Q: How does a binder cover a site where greasy helical side chains lie among charged ones, mostly arginines? The target is mesenchymal stem cell protein DSCD75, from Acidobacteriota: MAHINSFVRIPLLALRQRLRPLPRIGVLDEDQVRMRVWPNDIDFNFHLNNSRFLTCMDYGRIHMLAAAGILDLAIRRRWTPLVGSIDIVYRRSLPLWAGFTLSTRTLCWDERWFYTEQIIRSREGLASTAWVKALFQERGSNIAPQSIVDLVQKGAESPPVSASMVAWNDLTREKLNGKQA

The starting design is a 69-residue minibinder: SLLDYAMDAYAWFEDQYRENMREVEEADDDDDDDESREVKEREKQELRDAKAFFNATMLAILEDELRRQ

Predicted starting complex, target first:
Amino acid sequence: MAHINSFVRIPLLALRQRLRPLPRIGVLDEDQVRMRVWPNDIDFNFHLNNSRFLTCMDYGRIHMLAAAGILDLAIRRRWTPLVGSIDIVYRRSLPLWAGFTLSTRTLCWDERWFYTEQIIRSREGLASTAWVKALFQERGSNIAPQSIVDLVQKGAESPPVSASMVAWNDLTREKLNGKQA
Amino acid sequence: SLLDYAMDAYAWFEDQYRENMREVEEADDDDDDDESREVKEREKQELRDAKAFFNATMLAILEDELRRQ
């Protein structure tokens, strides 16, 4: 299960952040992590399987939140991160032992969601790109993204939510139509 | 302090662990056959394994930091 890995990695990365802080970044700055394909990450075709791309991306978002100062707040205030939707494109396989860079950046936010872009590149080029729509809850209630931004970078404002993100929200709503409890 | 922060991280982890365990217990209880029970037990064991890994890793990080001080 993808969130089992996140629920273990979040507090461990937060502790490591307290011990050896990452250089601080702004909420719209790009964060990068270098990673490698290990034997436990591959499928029987000797390439990084699709679910492990998502696991790497989970780690990258947590790493960005740590660098932005948001992870520390989430731990102390008992915030729960929730991913609402991921749209991922797979362009190239990553073979065993391949080194790659995972880039993560927040594109914008509205009154409900942070919109994040993640890109995996290897020496051979683009391997994958994704858009992630996520939020935090405190005791089951959604936290407005601007409230979080105000705590870690007072005065920062979101870029406009792009037409692409609006369209994506409409598509997600369409998928949920008639299926909600 | 480091200890205070570690306690906050552990408390956060315990909250998530309890919520995940409850979700596994409550999932799809309308079909109580052997396959459903086996899936639930596997998921619970994965959660217990994750807790064991978290505990061991947290201790190792704290011990390493104390040794450096």

A: Nonpolar surfaces generally need a close fit, while buried polar groups need partners. The starting design has no reliably predicted position on the target. All structures and outcomes here are computed, and none is confirmed by experiment.

Q: Would I regret ordering the binder with alanine 50 to isoleucine?

A: Probably; predicted binding gets worse, so alanine stays. Neither version of this second-helix position gives a dependable complex, leaving no contacts to explain why.

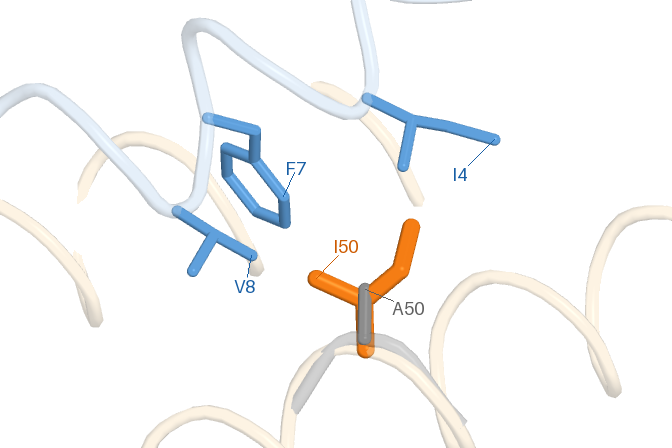
Alanine 50 to isoleucine, with the old side chain gray, the new one orange, and target Ile4, Phe7 and Val8 blue. Only one of the repeated predictions is pictured each time, with dashes for its possible hydrogen bonds; the text goes by what most predictions agree on, which may be fewer bonds.

Q: Does phenylalanine 53 to arginine strengthen the binder's hold?

A: Yes, predicted binding is far stronger. The binder now takes a defined position, with Arg53 on its second helix hydrogen bonding to target Asn5. Phenylalanine cannot make that bond, which may help align the helix. This becomes the parent sequence, the one that trials build on until another beats it.

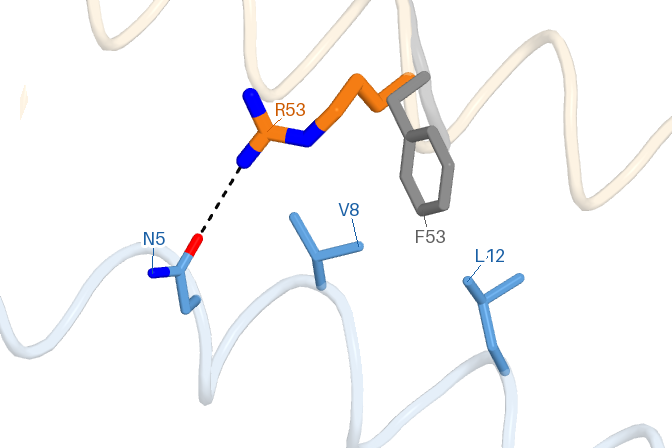
Phenylalanine 53 to arginine, with target Asn5, Val8 and Leu12.

Q: What is your best estimate for alanine 6 to serine?

A: It weakens binding greatly, by this prediction. Either first-helix residue only grazes target Leu15. Binder Tyr5 loses its contacts with target Ala14 and Asp72, including a hydrogen bond, although binder Asp8 and Met58 gain target Arg18 and Leu12, respectively. A hydroxyl beside leucine may unsettle the helix's fit.

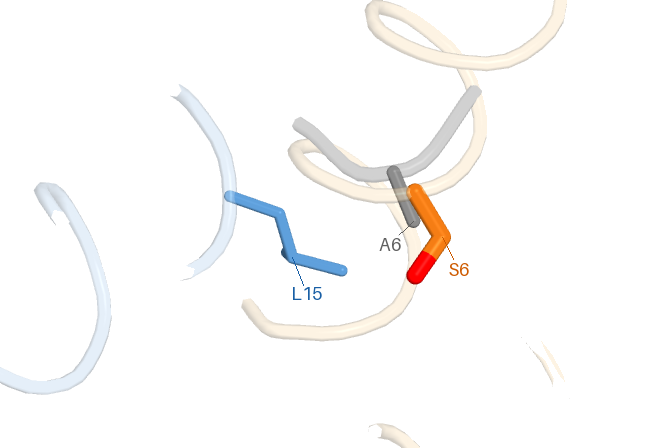
Alanine 6 to serine, with target Leu15.

Q: Is the isoleucine 61 to aspartate variant a stronger binder?

A: No, it is predicted to be far weaker. Ile61, on the binder's second helix, rests against target Leu15 and Arg16; with aspartate, the placement becomes uncertain. Burying a charge probably costs more than the nearby arginine repays.

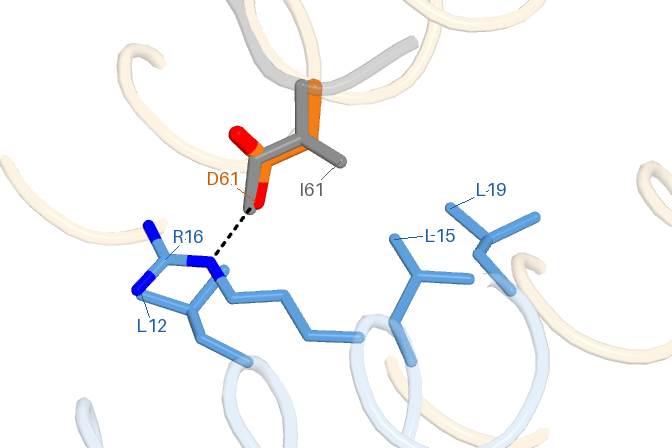
Isoleucine 61 to aspartate, with target Leu12, Leu15, Arg16 and Leu19.

Q: With glutamine 16 to arginine and glutamate 65 to histidine together, does the binder hold more firmly?

A: Yes, more firmly as modelled, and both enter the parent sequence. On the first helix, Arg16 keeps glutamine's packing against target Phe7 and hydrogen bond to target Thr80. On the second, His65 meets target Leu19 as glutamate does. These unchanged contacts don't explain the gain, and neither substitution can take sole credit.

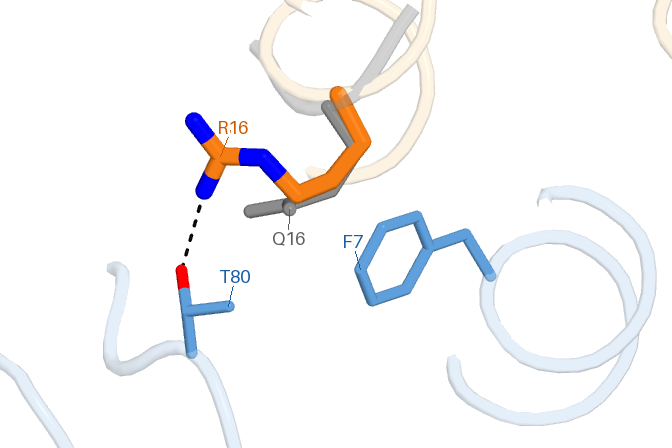
Glutamine 16 to arginine, with target Phe7 and Thr80.

Q: Would arginine 16 to methionine improve our hit?

A: No, it is a large predicted setback. Methionine still lies against target Phe7 but loses the hydrogen bond to target Thr80, while binder Tyr5 leaves target Arg76. The polar tip that glutamine and arginine share seems to matter.

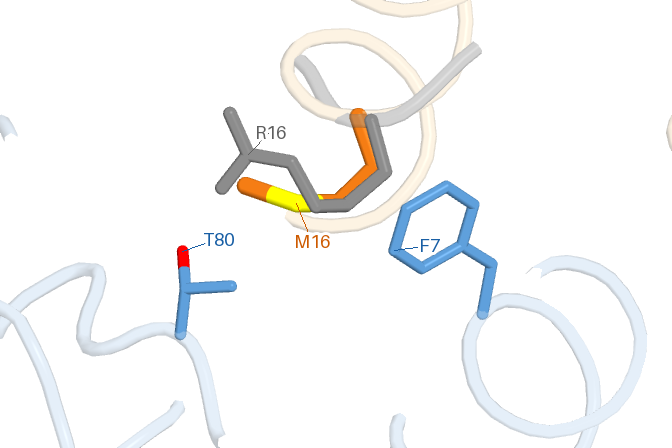
Arginine 16 to methionine, with target Phe7 and Thr80.

Q: Would I regret combining alanine 50 to leucine with isoleucine 61 to arginine?

A: Probably; computed binding gets far worse. In the parent sequence, Ala50 touches target Ile4, and Ile61 meets target Leu15 and Arg16. The variant has no dependable placement. A positive charge beside target Arg16 could be responsible, but this trial cannot separate the substitutions.

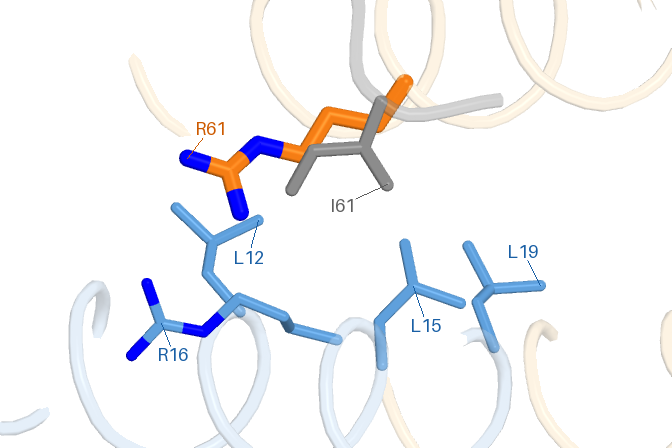
Isoleucine 61 to arginine, with target Leu12, Leu15, Arg16 and Leu19.

Q: Does glutamate 41 to arginine strengthen the hold?

A: No, predicted binding stays roughly where it is, and glutamate remains. Neither side chain makes lasting contact with the target from this second-helix position, which probably explains why reversing the charge matters little.

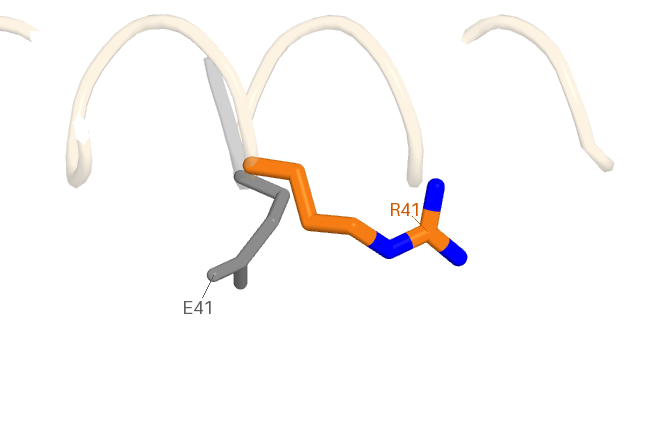
Glutamate 41 to arginine, with no target residue close enough to draw.

Q: Do you estimate that alanine 50 to leucine alone strengthens, weakens or preserves binding?

A: It weakens it, by this prediction. Leucine keeps target Ile4 and adds target Val8. Binder Trp12 and Arg16 now press against target Thr80, but the arginine's hydrogen bond to it disappears. Since isoleucine also fares worse, room here seems limited. The milder loss suggests that Arg61 contributes to the earlier pair's collapse.

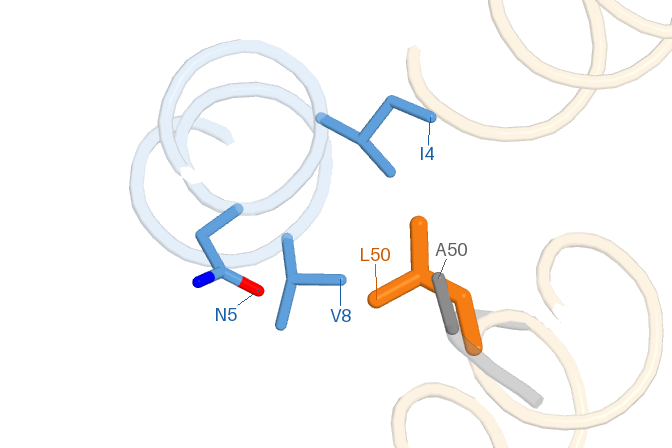
Alanine 50 to leucine, with target Ile4, Asn5 and Val8.

Q: Is the leucine 62 to phenylalanine variant stronger?

A: No, it is expected to be far weaker. Binder Leu62 fits against target Leu15 from the second helix, whereas phenylalanine leaves no convincing complex. Both are hydrophobic, so the ring's size or shape is the likely problem.

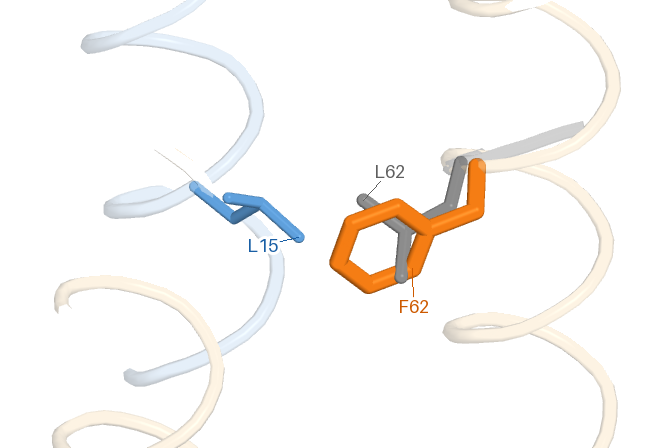
Leucine 62 to phenylalanine, with target Leu15.

Q: With serine 1 to glutamate, is the grip firmer?

A: No, less firm in the prediction. Both residues, in the binder's opening loop, merely brush target Arg18, and no salt bridge forms. Farther away, binder Arg16 trades its hydrogen bond to target Thr80 for packing. That may account for the loss, though the connection is unclear.

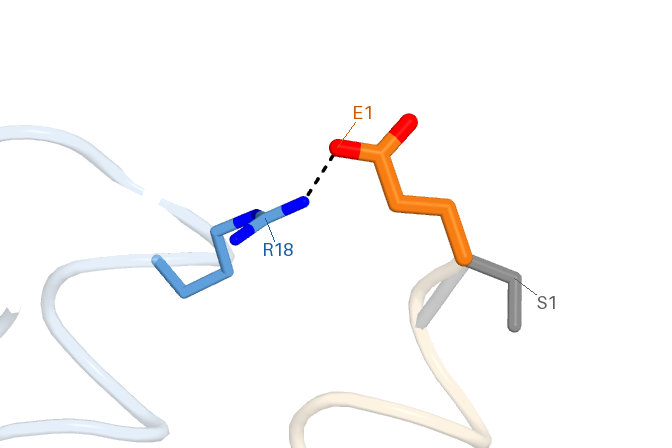
Serine 1 to glutamate, with target Arg18.

Q: Would swapping the parent sequence for the leucine 2 to valine variant improve our hit?

A: No, it is a lateral change as computed, so leucine stays. Either side chain reaches target Leu19 from the first helix, suggesting that a smaller hydrophobic group suffices.

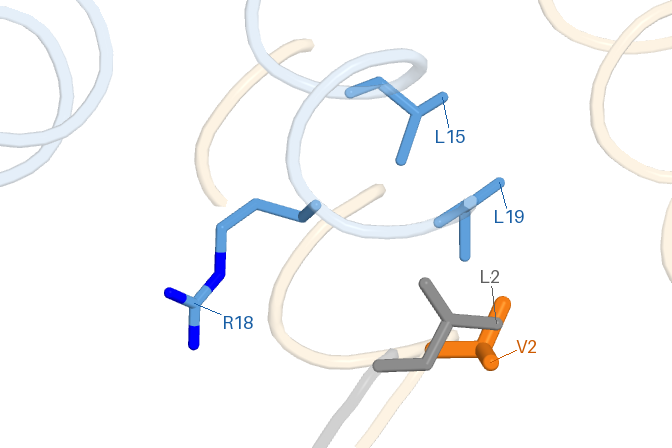
Leucine 2 to valine, with target Leu15, Arg18 and Leu19.

Q: Is alanine 9 to valine something I'd regret ordering?

A: No, it improves predicted binding and joins the parent sequence. On the first helix, valine keeps alanine's contact with target Pro11 and adds target Leu15, plausibly filling a nonpolar gap. Binder Phe13 gains target Pro11, and binder Tyr17 gains target Phe7. In exchange, binder Tyr5, Trp12 and Ala50 release target Leu15, Phe7 and Ile4, respectively.

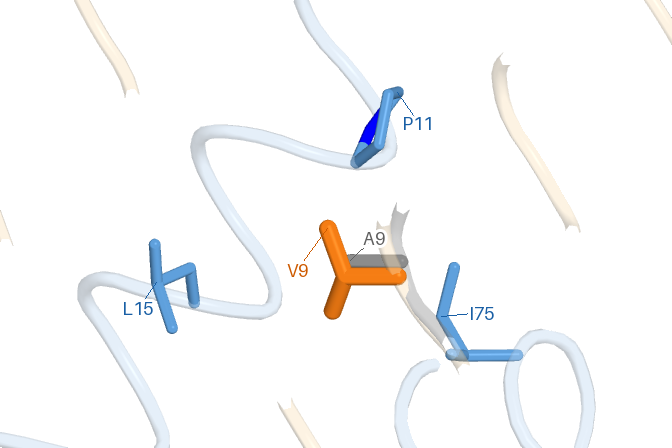
Alanine 9 to valine, with target Pro11, Leu15 and Ile75.

Q: Does threonine 57 to glutamine with methionine 58 to leucine strengthen the hold?

A: No, modelled binding gets weaker. Both sit on the second helix. Gln57 keeps threonine's contact with target Leu12, but where Met58 nestles against target Leu15, leucine only skims it and target Leu12. Binder Tyr5 and Ile61 gain packing, while binder Arg68 approaches the like-charged target Arg20. Looser fit or repulsion could each contribute.

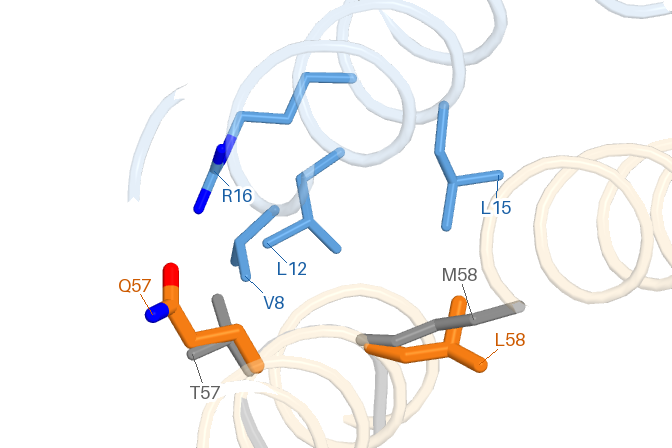
Threonine 57 to glutamine and methionine 58 to leucine, with target Val8, Leu12, Leu15 and Arg16.

Q: What is your estimate for threonine 57 to glutamine alone?

A: It preserves binding, by this prediction, and threonine stays. Contact with target Leu12 persists. Binder Val9 loses target Leu15, and binder Arg68 again nears target Arg20, apparently at little net cost.

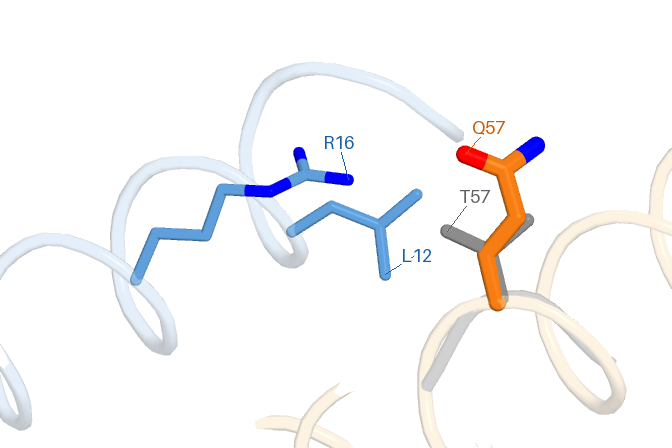
Threonine 57 to glutamine, with target Leu12 and Arg16.

Q: Is the variant with only methionine 58 to leucine stronger?

A: No, it is predicted to be weaker, which points to this substitution as the pair's liability. Close packing against target Leu15 again gives way to glancing contacts, although binder Tyr5 regains that residue. Methionine's longer, flexible chain probably reaches where branched leucine cannot.

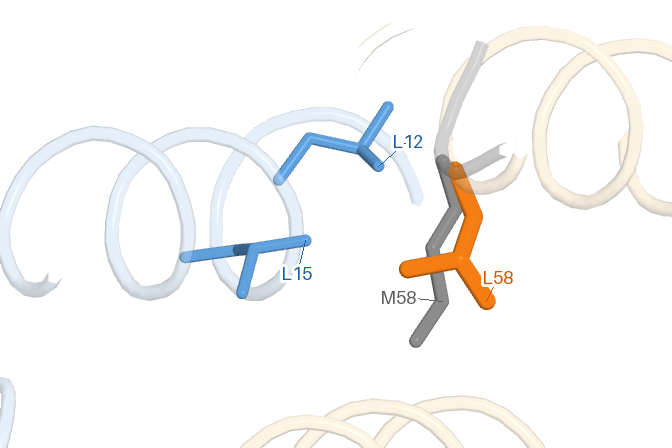
Methionine 58 to leucine, with target Leu12 and Leu15.

Q: With aspartate 15 to glutamate, does the binder hold more firmly?

A: No, about as firmly in the prediction, so aspartate stays. Either acid forms a salt bridge from the first helix to target Arg78, so length seems unimportant. Binder Trp12 regains target Phe7 without evident benefit.

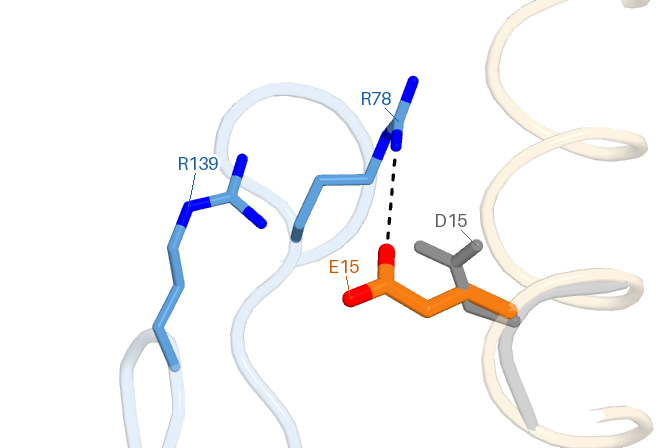
Aspartate 15 to glutamate, with target Arg78 and Arg139.

Q: Which design comes out best?

A: The one carrying Val9, Arg16, Arg53 and His65, which has a confidently modelled interface and is predicted to bind far better than the start: SLLDYAMDVYAWFEDRYRENMREVEEADDDDDDDESREVKEREKQELRDAKARFNATMLAILEDHLRRQ

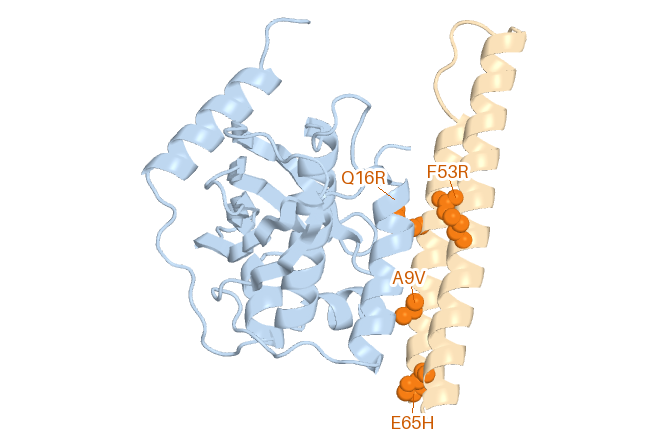
The final complex, with the target pale blue, the binder pale orange, and side chains that differ from the start as orange spheres.

Q: What does this target want from a binder?

A: The predictions favor a closely fitted nonpolar face. On the binder's first helix, Val9, Trp12, Phe13 and Tyr17 cover the patch around target Phe7 and Pro11. On its second, Leu47, Phe54, flexible Met58 and aliphatic Ile61 and Leu62 follow the target helix from Ile4 to Arg16. Binder Leu2 and His65 meet target Leu19.

They also favor polar partners around that face: binder Tyr5 for target Asp72, and an acid at binder position 15 for target Arg78. Arginine suits binder position 53, and a long, polar-tipped side chain suits 16, though neither hydrogen bond appears in the final model, so the reasons remain tentative.

In the binder, the predictions argue against charge at 61, phenylalanine at 62, leucine at 58, extra bulk at 50, methionine at 16, serine at 6 and glutamate at 1. Added hydrophobic bulk appears to help only where there is room for it, as at position 9.